Mutants of a minibinder against bacterial orotate phosphoribosyltransferase

The starting design was a 90-residue helical minibinder that sat against bacterial orotate phosphoribosyltransferase mainly through helix 2, the loop following it, and helix 4. All structures and outcomes described here were computed, not measured.

Target sequence: MQEKEILDIFKQCEAYQQGHFKLSSGLHSGFYLQCAKVLQDPVIAERLCRFLAHKMGMIKPDIVIGPAMGGIVISYEMARVLGTRSIFSERDKDGKMALRRGFVLPSGSNVLIAEDVLTTGKSIKEVLELMKDDGISVVGVACLIDRSVELVELQGIRVYSLLRLNIPVYKETDCPLCKEGIPIVKPGSRMIV

Starting binder sequence: QRRNRRPLTPAENARYAALIKEAVRERLIADGYSAEFAALALSVLSELLSNIIRHGDYNLADIYEDLMGDDGDQFVADVIQVARRRRARQ

Binder helix 2 and its adjoining loop lay along target residues K22 to L27, while helix 4 ran past target T120, R147 and I167 to K171. Salt bridges included binder D57 with target K22, and binder E47 with target K171. Each mutant was made from, and compared with, the best design at that point, called the parent. Mutated positions are always the binder's.

1. The mutations were Q to Y at position 74, which had hydrogen-bonded to target R147, and R to K at position 86, which had lain near target K171. The mutant was predicted to bind equally well and was not kept. Y74 rested on target V117 and T119, and K86 made no lasting contact. The two effects could not be separated.

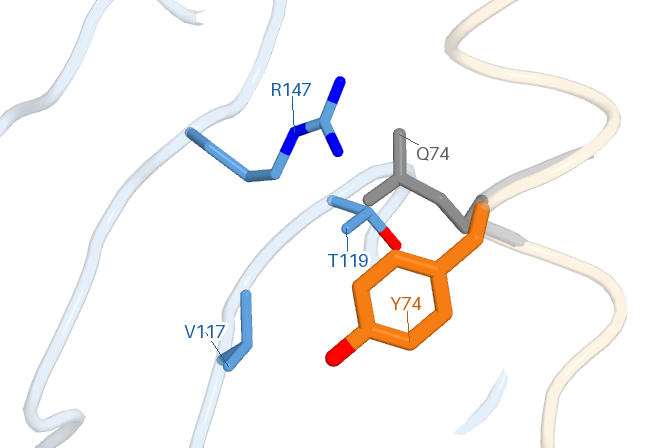
Q to Y at position 74, with the old side chain gray, the new one orange, and target V117, T119 and R147 blue. Only one of the repeated predictions is pictured each time, with dashes for its possible hydrogen bonds; the text goes by what most predictions agree on, which may be fewer bonds.

2. L to A at position 48 was combined with Y to M at position 58. The leucine had touched target L27; the tyrosine had hydrogen-bonded to the target K22 backbone and touched L23, S24 and K186. The mutant was modelled as a tighter partner and became the parent. A48 only grazed the target, and M58 lay against target K22, S24 and K186. Binder N51 and D73 gained hydrogen bonds to target E172 and S123, respectively, while binder D70 exchanged a salt bridge with target R91 for contact with M69. Smaller side chains may have let the binder resettle, but neither mutation could be credited alone.

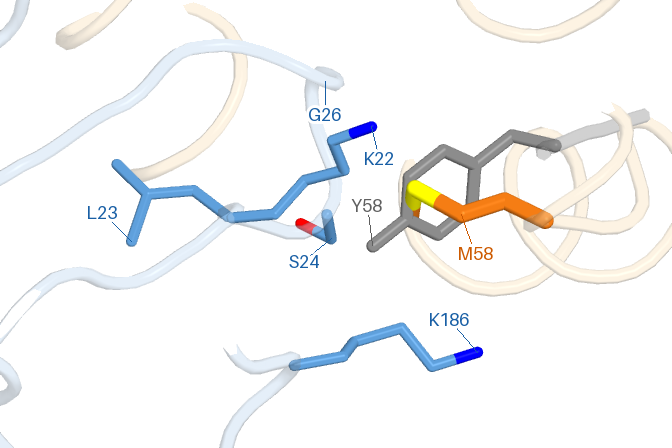
Y to M at position 58, with target K22, L23, S24 and K186.

3. D to I at position 70 replaced a loop residue that touched target M69 and hydrogen-bonded to its backbone. Predicted binding was impaired, and the parent was retained. I70 still touched M69, but its side chain could not hydrogen-bond, suggesting that this site favored a polar group.

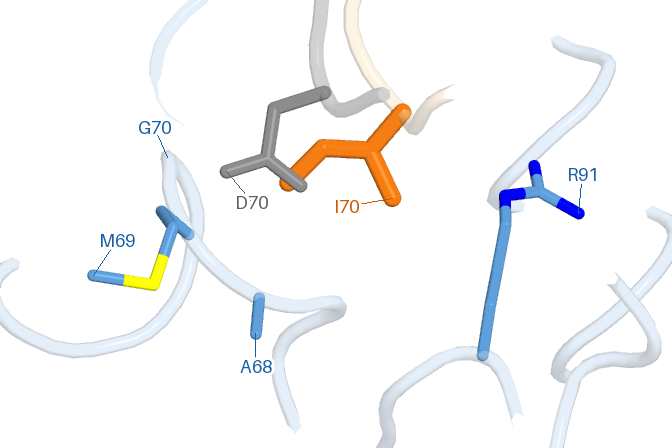
D to I at position 70, with target M69 and R91.

4. D to T at position 73 altered a helix 4 residue hydrogen-bonded to target S123. The mutant was predicted to bind far worse and was discarded. It could not be placed reliably on the target, so its contacts were unknown. Neutral, branched threonine may have lacked the charge or geometry needed here.

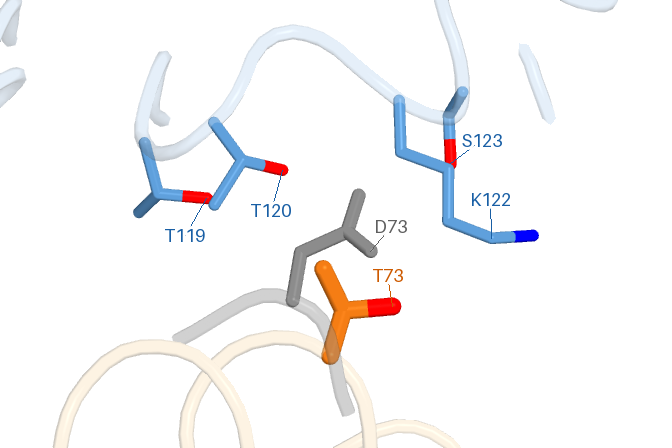
D to T at position 73, with target T120, K122 and S123.

5. D to F at position 57 removed a loop carboxylate that formed a salt bridge with target K22. The computed result was a far looser partner, which was rejected. No dependable bound arrangement emerged. Losing the charge pair while adding a bulky ring plausibly disrupted the loop's fit.

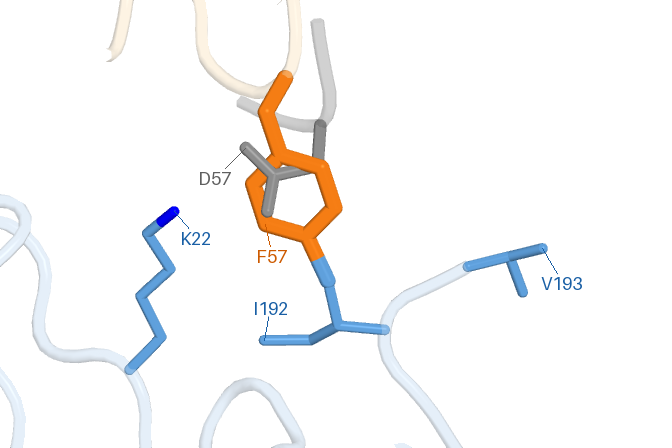
D to F at position 57, with target K22, I192 and V193.

6. R to E at position 86 reversed a positive charge on helix 4 that had pressed against target K171. Predicted binding was greatly improved, and the mutation was carried forward. E86 formed a salt bridge with K171. Replacing repulsion with attraction apparently outweighed the nearby negative charge of target D174.

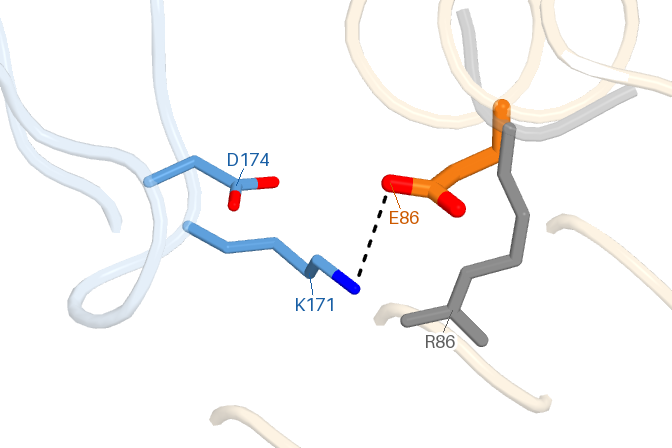
R to E at position 86, with target K171 and D174.

7. H to K at position 55 changed a helix 2 residue hydrogen-bonded to target E172. The mutant was expected to bind about as well, and the parent stood. K55 formed a salt bridge with E172, which probably just exchanged one adequate polar contact for another.

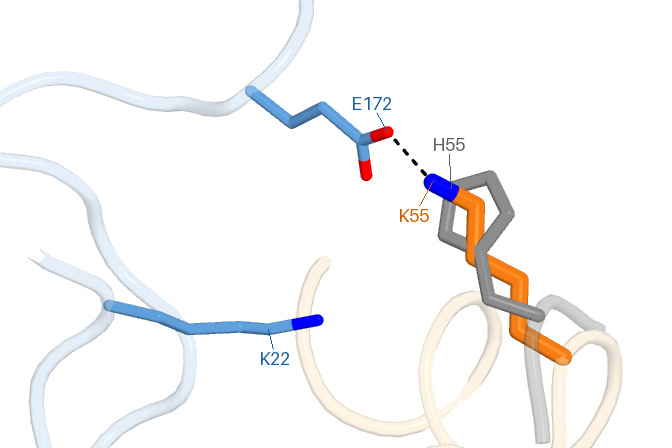
H to K at position 55, with target K22 and E172.

8. R to Q at position 85 shortened a helix 4 residue that hydrogen-bonded to the target V169 backbone and touched Y170. The mutant was modelled as an essentially unchanged partner and was set aside. Q85 kept the bond, suggesting that it needed no positive charge, although binder Q81 lost its own bond to V169.

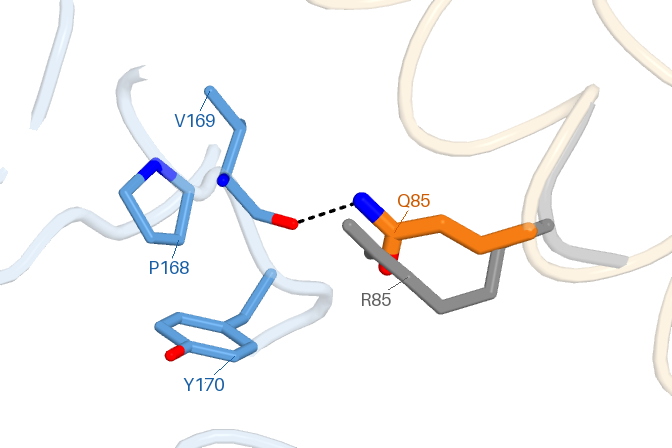
R to Q at position 85, with target P168, V169 and Y170.

9. D to F at position 70 put an aromatic ring where aspartate had touched target M69. Computed binding was impaired, so aspartate stayed. F70 also touched M69, and binder R54 gained a salt bridge with target E172. These contacts did not explain the decline, though isoleucine had likewise fared worse here.

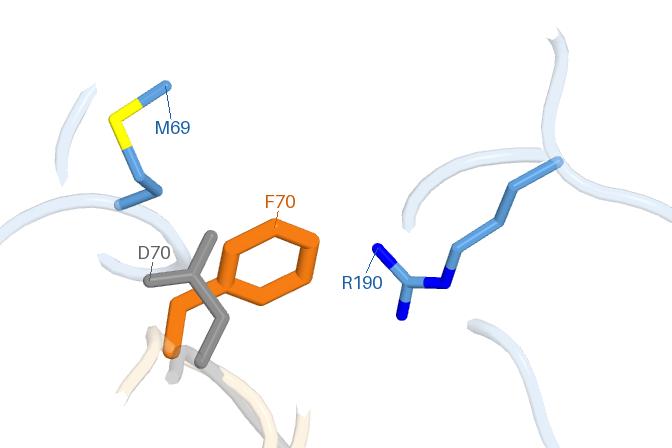
D to F at position 70, with target M69 and R190.

10. R to E at position 2, a loop site without persistent target contact, accompanied E to Q at position 86, which had paired with target K171. The mutant was predicted to bind equally well and was not adopted. E2 remained unengaged, while Q86 hydrogen-bonded to K171. This suggested that removing the positive charge at position 86 had mattered more than forming a salt bridge.

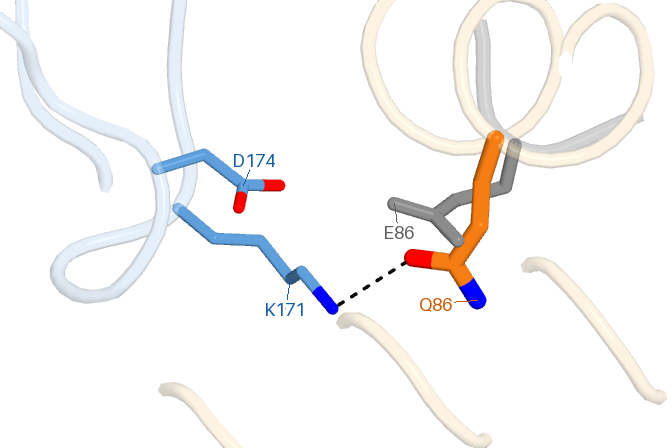
E to Q at position 86, with target K171 and D174.

11. Q to A at position 81 was paired with R to E at position 85. Both old residues had hydrogen-bonded to the target backbone at V169, and Q81 also at I167. The modelled mutant was about as tight a partner, and the parent remained. A81 merely brushed target V149, E85 had no stable contact, and binder V44 now touched target K171. The lost bonds apparently contributed little overall.

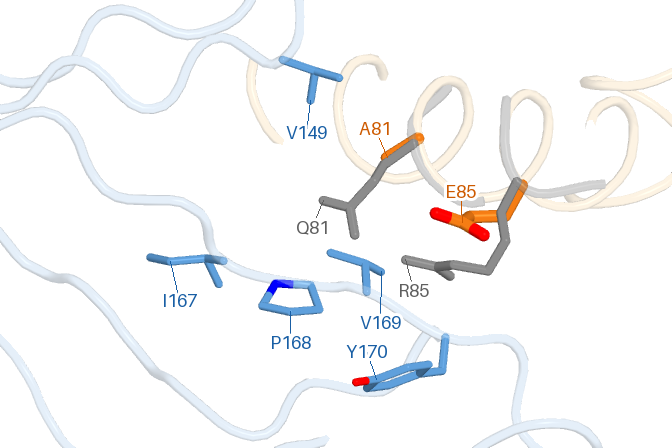
Q to A at position 81 and R to E at position 85, with target V149 and I167 to Y170.

12. E to Q at position 47 neutralized a helix 2 residue that formed a salt bridge with target K171. Predicted binding was impaired, and the mutation was dropped. Q47 scarcely reached K171, and binder Q81 lost contact with target V149. Because glutamine and glutamate are similar in size, the missing charge was the likely cause.

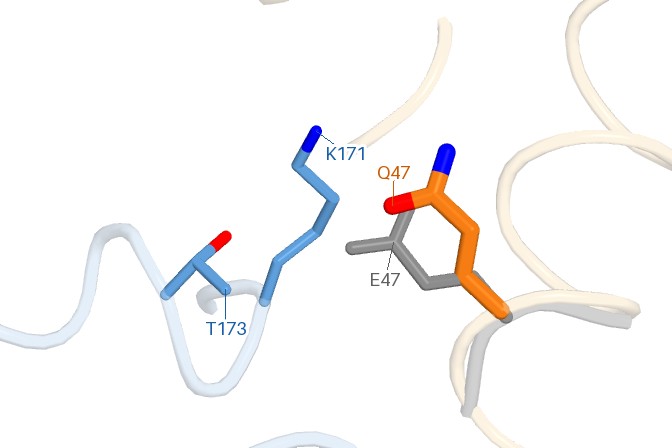
E to Q at position 47, with target K171 and T173.

13. D to G at position 57 removed the side chain paired with target K22, at a residue whose backbone hydrogen-bonded to target K186. The mutant was expected to bind worse and was not kept. G57 held neither contact. Together with the phenylalanine result, this pointed to a need for the carboxylate, although glycine may also have loosened the loop.

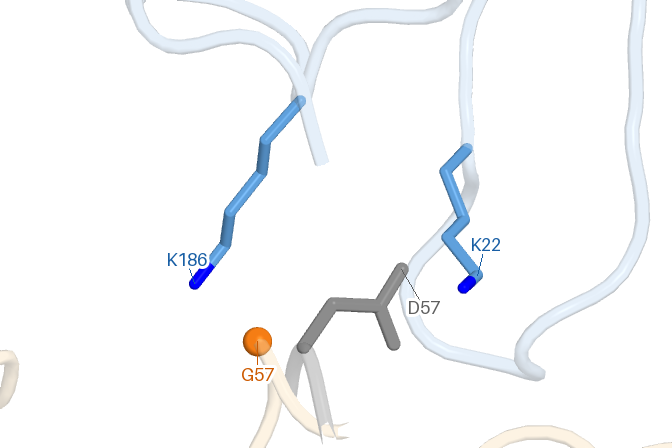
D to G at position 57, with target K22 and K186.

14. Q to E at position 74 was combined with Q to A at position 81. The glutamines had hydrogen-bonded to target R147 and to the target backbone at I167 and V169, respectively. The computed result was an effectively unchanged partner, and the parent was retained. E74 rested on target T119 without pairing with R147, and A81 made no lasting contact. Neither glutamine appeared essential.

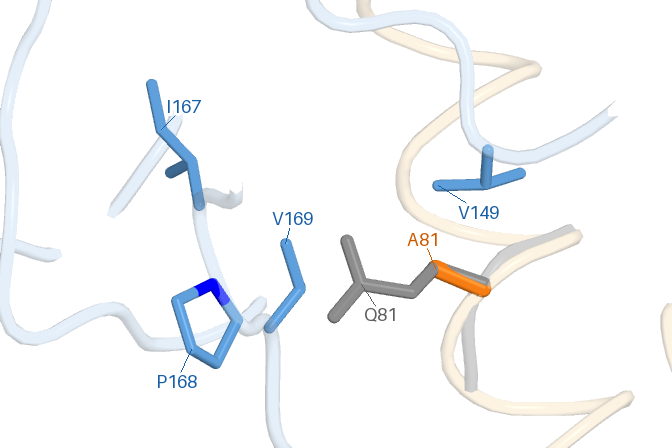
Q to A at position 81, with target V149, I167, P168 and V169.

15. V to T at position 79 introduced a hydroxyl into a helix 4 residue lightly touching target L27. Modelled binding was impaired, so valine stayed. T79 touched L27 just as lightly, leaving the decline unexplained by contacts. A polar group may have disturbed the binder's own packing.

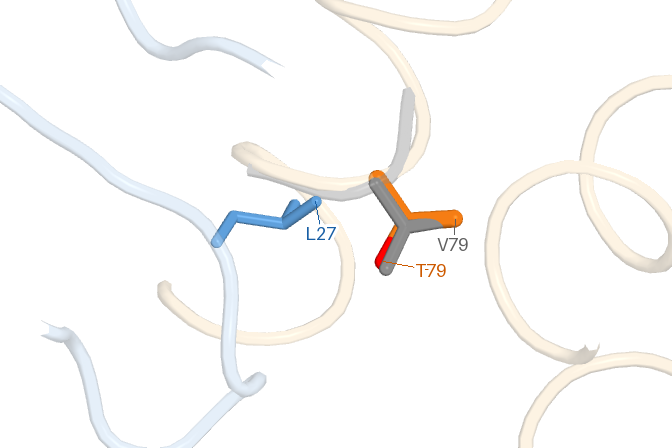
V to T at position 79, with target L27.

16. D to E at position 31, in helix 1, came with R to W at position 84, in helix 4. The aspartate had grazed target K122, and the arginine had formed a salt bridge with target E150. The mutant was predicted to bind about equally well and was set aside. E31 stayed peripheral, while W84 lay against E150 and hydrogen-bonded to it, perhaps compensating for the lost bridge.

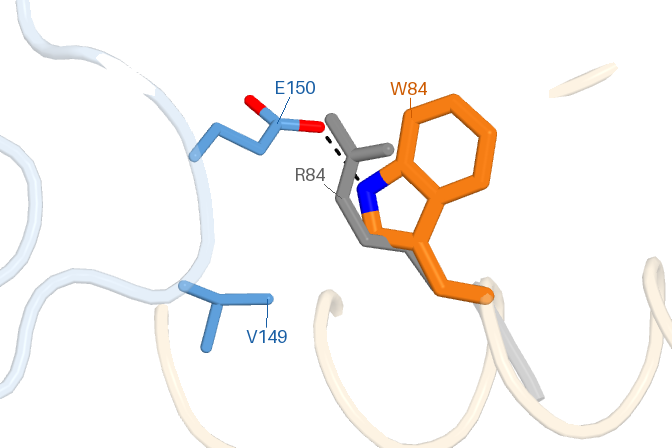
R to W at position 84, with target V149 and E150.

17. I to S at position 63 changed a helix 3 residue in marginal contact with target S24. The mutant was modelled as a tighter partner and was kept. S63 hydrogen-bonded to the S24 backbone, and binder A48 settled against target G26 and L27. The small polar side chain probably allowed a closer approach as well as supplying the bond.

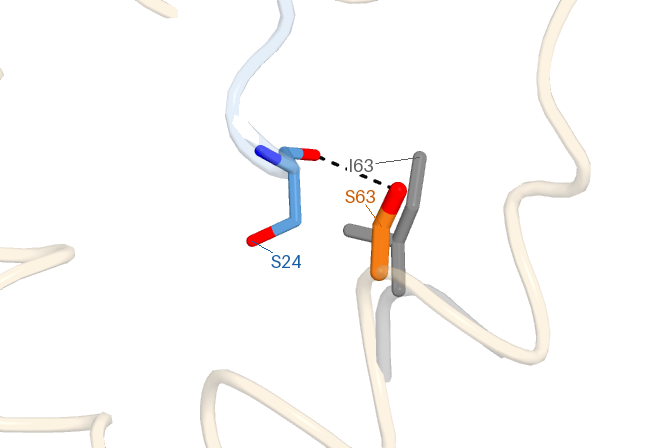
I to S at position 63, with target S24.

Mutant 17 was the best design overall and was predicted to bind far better than the start. It carried L to A at position 48, Y to M at position 58, I to S at position 63 and R to E at position 86.

Final binder sequence: QRRNRRPLTPAENARYAALIKEAVRERLIADGYSAEFAALALSVLSEALSNIIRHGDMNLADSYEDLMGDDGDQFVADVIQVARRERARQ

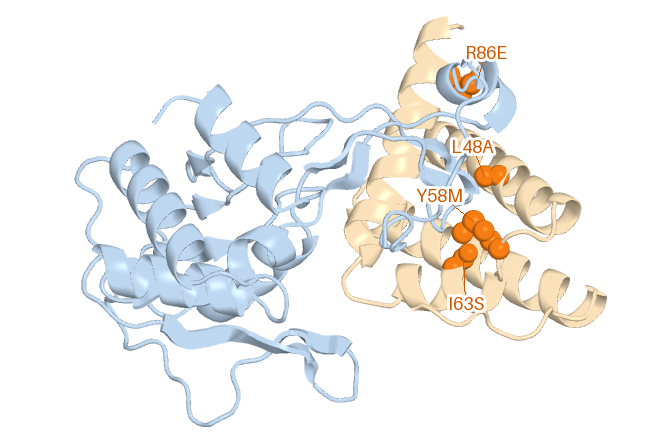
The final complex, with the target pale blue, the binder pale orange, and side chains differing from the start as orange spheres.

The predictions favored acidic binder residues facing the target's lysines: D57 against K22, and E47 against K171. Binder position 86, also beside K171, suited glutamate or apparently glutamine better than a positive charge. Along target K22 to L27, they favored a small hydrogen-bonding residue at binder position 63, and A48 with M58, tested only as a pair. Binder positions 55, 74, 81, 84 and 85 tolerated the substitutions tried, mostly in double mutants. The predictions argued against removing the charge of binder E47 or D57, placing large hydrophobic residues at position 70, or substituting threonine for V79 or especially D73, even though neither of those two made a prominent contact in the final complex.